Target, a bacterial aspartyl-phosphate phosphatase of the Spo0E family: MIKRQRLDLMVLRLKEQVREAYLSGSFTQMERISTTILEIHNQNRLFMKRNRGCELNLVKKESRQLLNLYSQILILKSRLHKQLFKIS

Starting nanobody, numbered sequentially along the chain: QVQLQESGGGLVQAGGSLRLSCTVSGRIADDYAMGWFRQAAGKGREFVAAMIWGVDNAYHTDSVKGRFTISKDSAKNTMYLQMNSLKPEDTAVYYCAHSEDPKGMLREGSYANWGQGTQVTVSS

A model of the two together, with the target as the first chain:
């Protein structure tokens, strides 16, 4: 219960940071957020490798949500690059 | 050792549809990147679509957006490219590829393992 609520709040906060970075046109902030996401995902991979039990479902869910946000950042960076390239 | 095999290519009339399959031998981790590329005769290889295996969010290049859809069937270890409203300019050899590094999902150079390719020919 508490872990699920904490996961939801963390993912929500990261989503808001991505939105703010995209609206400000900041590739640096989007890259920083994406690096943070992969670091958390990698820690989850190490946890899953060393542990067994029912907590793995929550950690797997967290990593899938993080990977979904990560792929979205890559897509948004590509879109932003195209928009800036068109400005002349 | 992950091996990739494309299938489903062939000859189709303009406006038609085709579904490509990419069967993967071995384990595909949730954070692997999977992609479709194509190479027309006499041209460089170009990016078509990609996804991170564990999620359904996907990228499609502008020239195929709305016409092509990448998808997967995790139980069959298979990635698909559904191609609708085909045009003669879609004629190419289509390749599937994978990368163990999600950072390079949208970069061809990050893809380390490639299939042999399947020919798609769209006649007018």
């Amino acid at each position: 219960m508490i872990k699920r609520q904490r996961l939801d709040l963390m993912v929500l906060r990261l989503k808001e940071q991505v939105r703010e970075a995209y609206l400000s046109g900041s590739f640096t902030q989007m890259e920083r957020i994406s690096t943070t996401i992969l670091e958390i995902h990698n820690q989850n991979r190490l946890f899953m490798k060393r542990n067994r039990g029912c907590e793995l479902n929550l950690v797997k869910k967290e990593s899938r949500q993080l990977l979904n946000l990560y792929s979205q950042i890559l897509i948004l960076k590509s879109r932003l690059h195209k928009q800036l390239f068109k400005i002349s | 050792q992950v091996q990739l095999q494309e299938s489903g290519g062939g000859l189709v009339q303009a406006g038609g549809s085709l579904r490509l399959s990419c069967t993967v031998s071995g384990r595909i981790a949730d954070d692997y990147a999977m992609g479709w590329f194509r190479q027309a005769a006499g041209k460089g290889r170009e990016f078509v679509a990609a996804m991170i295996w564990g999620v359904d969010n996907a990228y499609h290049t502008d020239s195929v957006k709305g016409r092509f859809t990448i998808s997967k069937d995790s139980a069959k270890n298979t990635m698909y490219l559904q191609m609708n409203s085909l045009k003669p300019e879609d004629t190419a050899v289509y390749y599937c590829a994978h990368s163990e590094d999600p950072k390079g999902m949208l970069r061809e150079g990050s893809y380390a393992n490639w299939g042999q390719g399947t020919q798609v020919t769209v006649s007018s």

Every structure and effect reported here came from computational prediction, not measurement.

## Design 1: D30E+D31E

In the nanobody's CDR1, Asp30 formed a salt bridge with the target's Arg64. Asp31 paired with target Arg45, hydrogen-bonded to His41 and packed against His41 and Leu67. Relative to the starting baseline, D30E+D31E was predicted to strongly disfavor complex formation. No reliable pose emerged. Both charges were preserved, so the longer side chains may have misplaced a carboxylate.

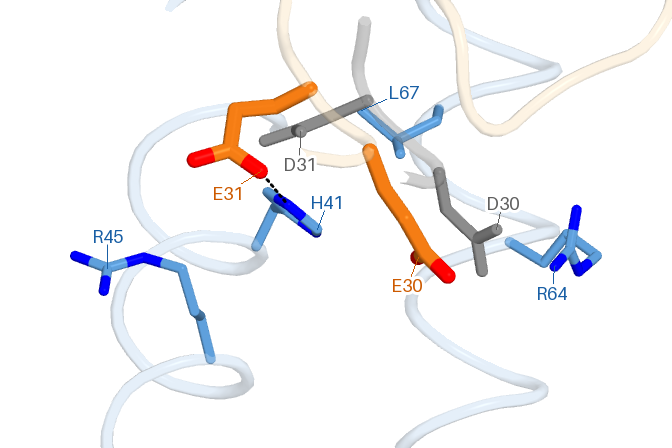
D30E+D31E near target His41, Arg45 and Arg64, with old side chains gray, new ones orange and target residues blue. These views use one predicted model apiece and draw its polar contacts as dashes; the text counts only contacts that most of the models share.

## Design 2: I52Y+V55T+K103A

In CDR2, Ile52 lay against the target's Tyr70 and Ser71, and Val55 against Leu67 and Asn68. CDR3's Lys103 touched target Leu38. Modelling estimated that the mutations diminished binding. Tyr52 met the target's Leu67 and Tyr70, and Thr55 kept valine's partners, but Ala103 only grazed Leu38 and Tyr70. Losing lysine's long aliphatic stem may have contributed.

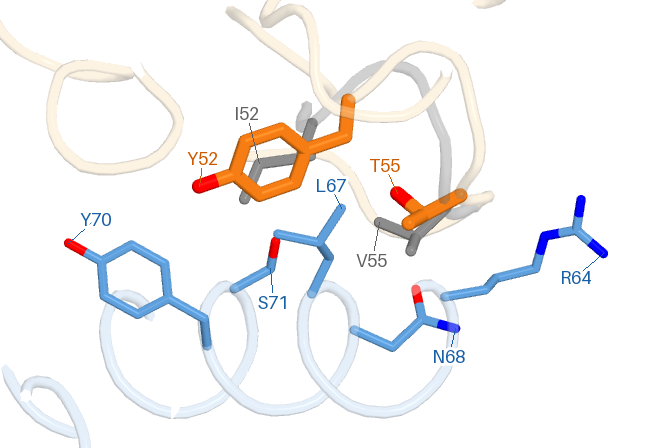
I52Y and V55T near target Leu67, Asn68, Tyr70 and Ser71.

## Design 3: D30R+L106Y

Asp30 paired with the target's Arg64, while CDR3's Leu106 packed against target Leu74. The predicted interface was far poorer than the baseline's. The complex could not be placed with confidence. Arg30 may have repelled the target's arginine, although the bulkier Tyr106 could also have interfered.

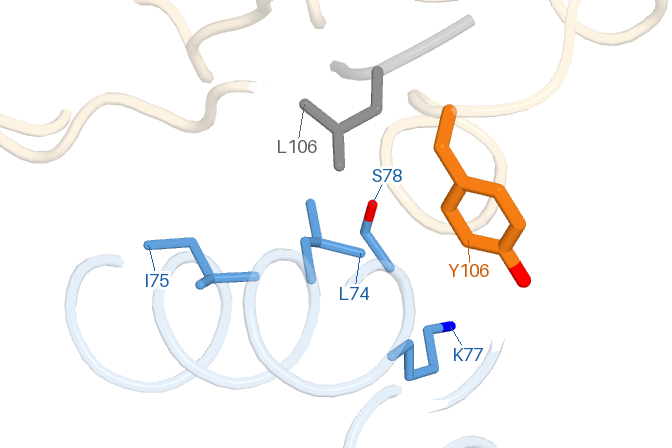
L106Y near target Leu74, Ile75 and Ser78.

## Design 4: V55I+P102A+L106F

Val55 touched the target's Leu67 and Asn68, CDR3's Pro102 its Tyr70, and Leu106 its Leu74. The mutations greatly weakened predicted binding. No dependable pose was found. All three side chains remained nonpolar, which suggested that shape or loop rigidity also mattered.

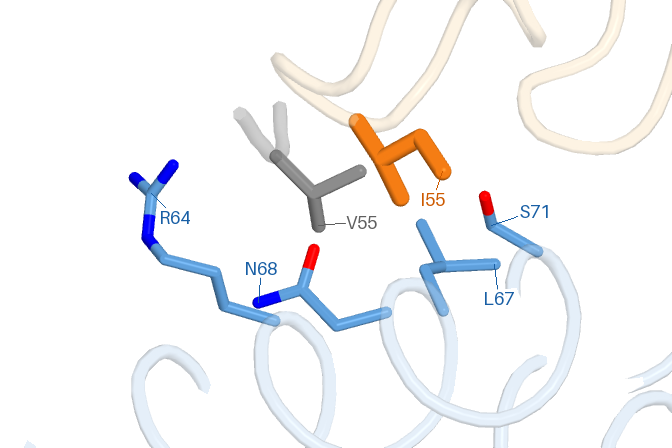
V55I near target Leu67, Asn68 and Ser71.

## Design 5: V55I+Y59F+P102E

Val55 rested on the target's Leu67 and Asn68, CDR2's Tyr59 on its Ile75, and Pro102 on its Tyr70. Complex formation appeared far less favorable in the model. The pose was unresolved. A carboxylate at 102 may have suited its nonpolar surroundings poorly, though V55I, shared with design 4, was also suspect.

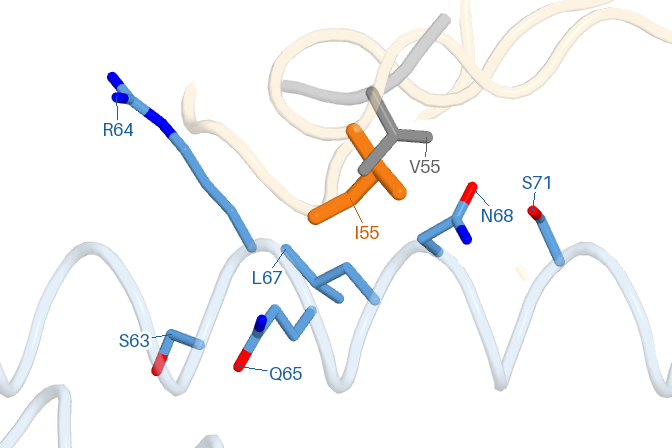
V55I, overlaid on the baseline pose, near target Leu67 and Asn68.

## Design 6: D31K+G54Q+M105L

Asp31 engaged the target's His41, Arg45 and Leu67, CDR2's Gly54 brushed its Arg64, and CDR3's Met105 lay against its Ser71 and Leu74. Binding was estimated to fall sharply. No credible pose remained. Reversing the charge opposite target Arg45 was a plausible cause, though untested alone.

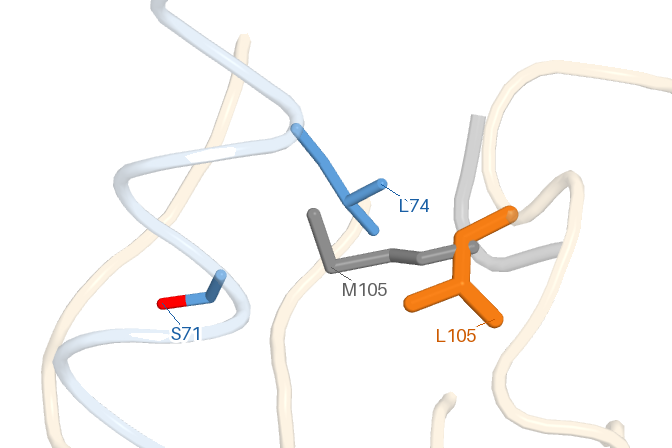
M105L, overlaid on the baseline pose, near target Ser71 and Leu74.

## Design 7: D30K+D31Y+P102Y

Asp30 and Asp31 paired with the target's Arg64 and Arg45, and Pro102 touched its Tyr70. The modelled interface fell far below the baseline's. The nanobody's position was uncertain. Removing both acids and adding a lysine probably left CDR1 ill matched to this basic patch.

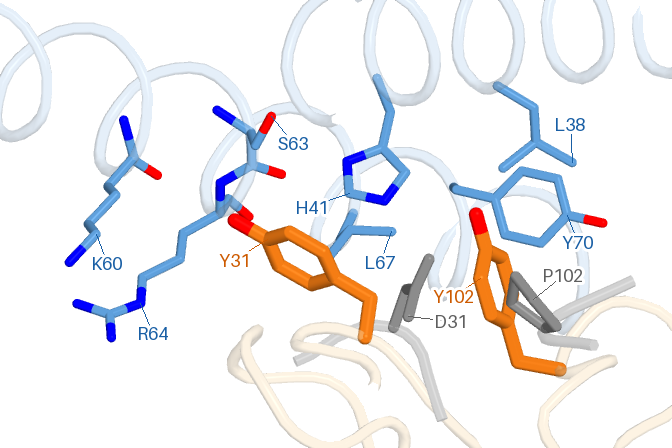
D31Y and P102Y, overlaid on the baseline pose, near target Leu38, His41 and Tyr70.

## Design 8: M105Q+L106R

Met105 and Leu106 both covered the target's Leu74, with Met105 also touching Ser71. These mutations markedly weakened predicted binding. Gln105 retained only target Leu74, while Arg106 left it and just skimmed Ser78. Polar groups were probably poor replacements over this hydrophobic spot.

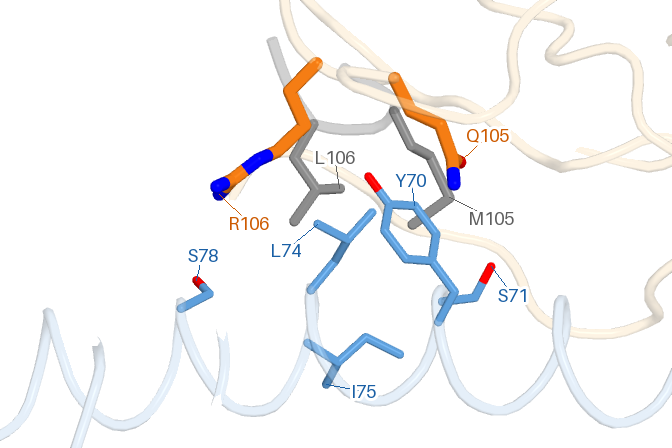
M105Q+L106R near target Ser71, Leu74 and Ser78.

## Design 9: A29S+K103Y+S110N

Lys103 packed against the target's Leu38, whereas Ala29 in CDR1 and Ser110 in CDR3 made no lasting contact. The combination was predicted to strongly disfavor the complex. Yet Tyr103 reached target Ile37, Leu38, His41, Leu67 and Tyr70, with a backbone hydrogen bond to Tyr70. Ser29 and Asn110 stayed clear, and Asp31 and Ile52 lost some packing. The contacts did not explain so large a decline.

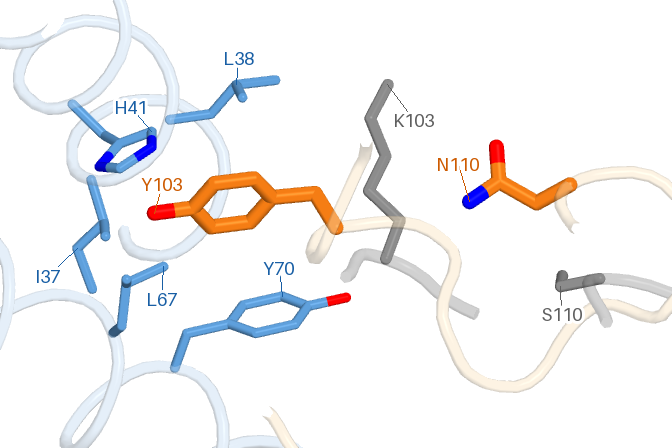
K103Y and S110N, with target Ile37, Leu38, His41 and Tyr70.

## Design 10: D30Y+P102V

Asp30 formed its salt bridge with the target's Arg64, and Pro102 rested on target Tyr70. Modelling estimated that the pair boosted binding, and it became the baseline. Tyr30 spread across the target's His41, Lys60, Ser63, Arg64 and Leu67, while Val102 lightly touched Leu38, Leu67 and Tyr70. An aromatic ring can pack against the aliphatic stems of lysine and arginine, which may have outweighed the lost salt bridge. Neither mutation was tested alone.

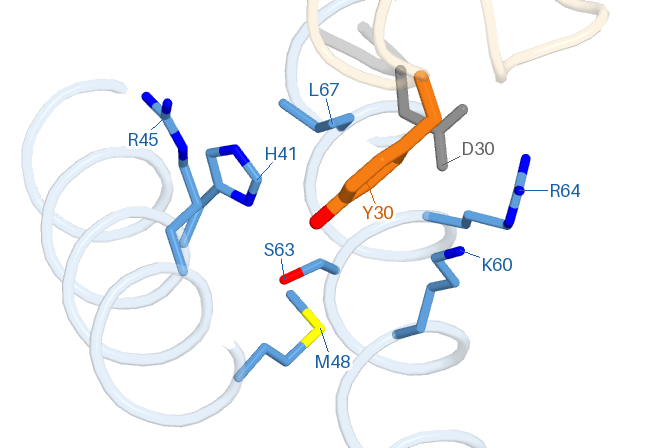
D30Y among target His41, Lys60, Ser63, Arg64 and Leu67.

## Design 11: N57I+V102S

CDR2's Asn57 now lay loosely against the target's Asn68, Ser71, Gln72 and Ile75, and Val102 against Leu38, Leu67 and Tyr70. The predicted interface was much worse than the new baseline's. No trustworthy pose resulted. Isoleucine in a mostly polar site and serine in a mostly nonpolar one could each have been mismatched.

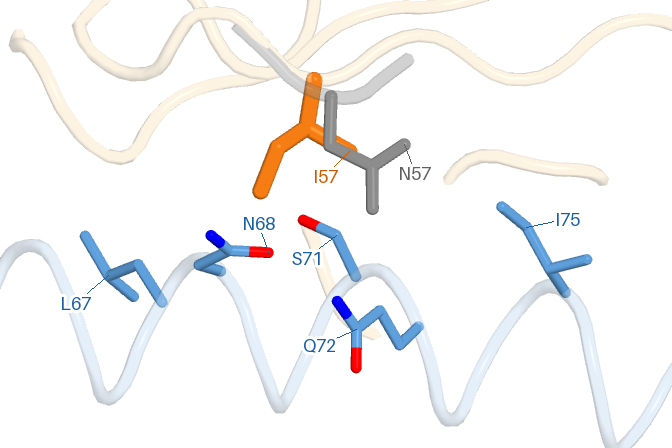
N57I near target Asn68, Ser71, Gln72 and Ile75.

## Design 12: Y30F+D31E

Tyr30 covered the patch around the target's Arg64, while Asp31 held its His41 and Arg45. The mutations severely weakened predicted binding. The model found no convincing pose. D31E had also appeared in design 1, suggesting that this site needed aspartate's shorter reach.

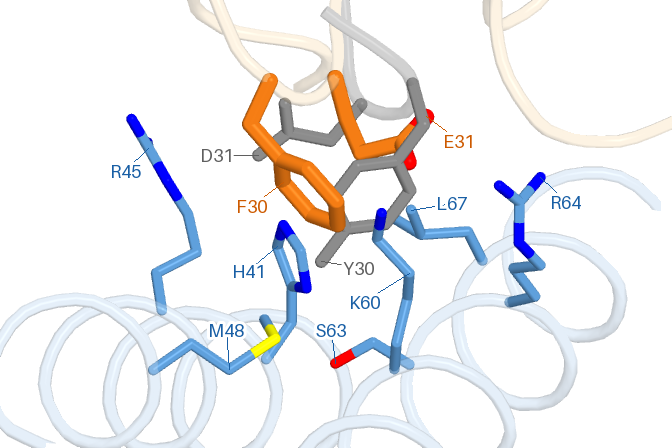
Y30F+D31E, overlaid on the baseline pose, near target His41, Arg45 and Arg64.

## Design 13: Y30F+Y59L+L106F

Tyr30 occupied the same patch, Tyr59 now touched the target's Leu74, Ile75 and Ser78, and Leu106 its Leu74. Predicted complex formation was essentially unaffected, and the baseline was kept. Phe30 retained tyrosine's partners and added target Met48. Leu59 held target Leu74 and Ile75, while Phe106 only brushed Leu74. The hydroxyl at 30 thus seemed dispensable, further implicating D31E in design 12.

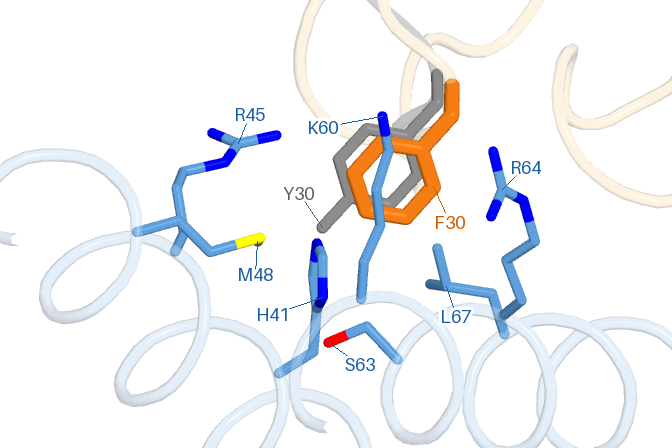
Y30F among target His41, Met48, Lys60 and Arg64.

## Design 14: Y30N+K103R

Tyr30 packed broadly around the target's Arg64, and Lys103 against its Leu38. The model estimated that binding diminished. Arg103 still met target Leu38, but Asn30 kept only a faint contact with Leu67. Loss of the ring was the likelier cause.

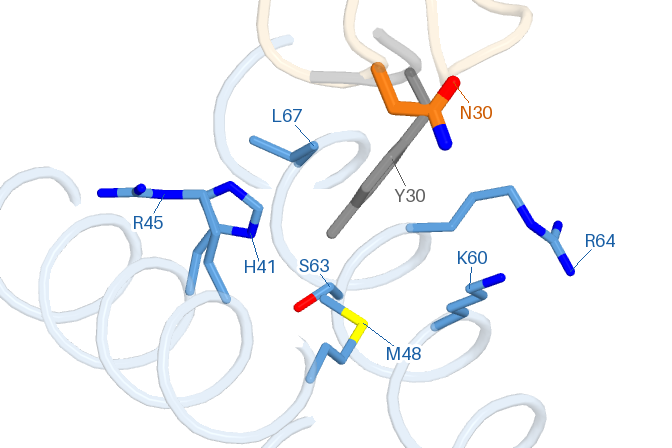
Y30N near target His41, Arg64 and Leu67.

## Design 15: I52L+L106Y

Ile52 now packed against the target's Leu67, and Leu106 against its Leu74. The computed interface was far inferior to the baseline's. No pose could be assigned reliably. L106Y recurred from design 3, and with phenylalanine tolerated in design 13, its hydroxyl may have been unwelcome. Altered branching at 52 was another possibility.

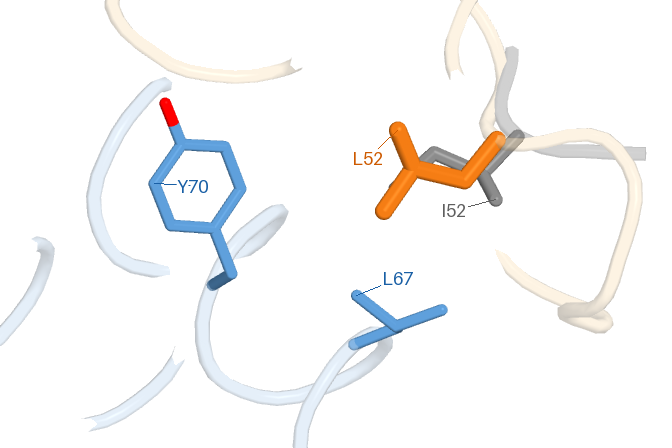
I52L near target Leu67 and Tyr70.

## Design 16: Y30W+N57T+V102I

Tyr30 covered the patch around the target's Arg64. Asn57 was only loosely engaged near target Asn68, as was Val102 near Leu38 and Leu67. The mutations improved predicted binding and were carried forward. Trp30 kept tyrosine's partners. Thr57 hydrogen-bonded to the target's Asn68 and packed against Ser71 and Gln72, while Ile102 settled onto Leu38 and Leu67. Lys103 gained a backbone hydrogen bond with target Tyr70. Fuller packing and the new bonds probably helped, but individual contributions could not be separated.

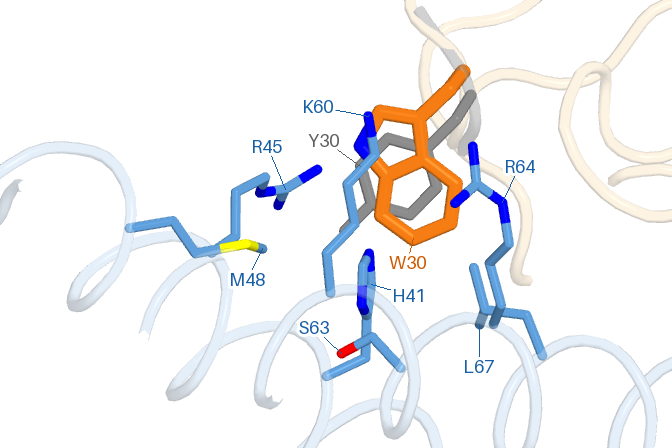
Y30W among target His41, Lys60, Ser63, Arg64 and Leu67.

## What the predictions favored

Design 16, carrying D30W+N57T+P102I relative to the start, was the best overall, with a confidently modelled interface and far better predicted binding than the original.

Final sequence: QVQLQESGGGLVQAGGSLRLSCTVSGRIAWDYAMGWFRQAAGKGREFVAAMIWGVDTAYHTDSVKGRFTISKDSAKNTMYLQMNSLKPEDTAVYYCAHSEDIKGMLREGSYANWGQGTQVTVSS

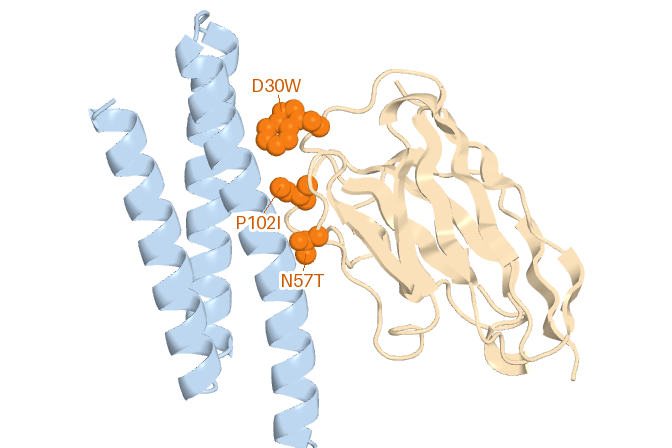
The final complex, with the target pale blue, the nanobody pale orange and mutated side chains as orange spheres.

The predictions favored an aromatic ring at nanobody position 30, spanning the target's His41, Lys60, Ser63, Arg64 and Leu67, beside Asp31 paired with target Arg45. They favored a small hydrogen-bonding residue at 57, facing target Asn68, and a branched hydrophobic one at 102, facing Leu38 and Leu67. The nanobody's Ile52 and Val55 also covered target Leu67, its Lys103 lay on Leu38, and its Tyr59, Met105 and Leu106 gathered around Leu74.

The changes to avoid, all inferred from combined mutations, were replacing Asp31 even with glutamate, placing a positive charge or small polar residue at 30, and putting polar groups at 102, 105 or 106.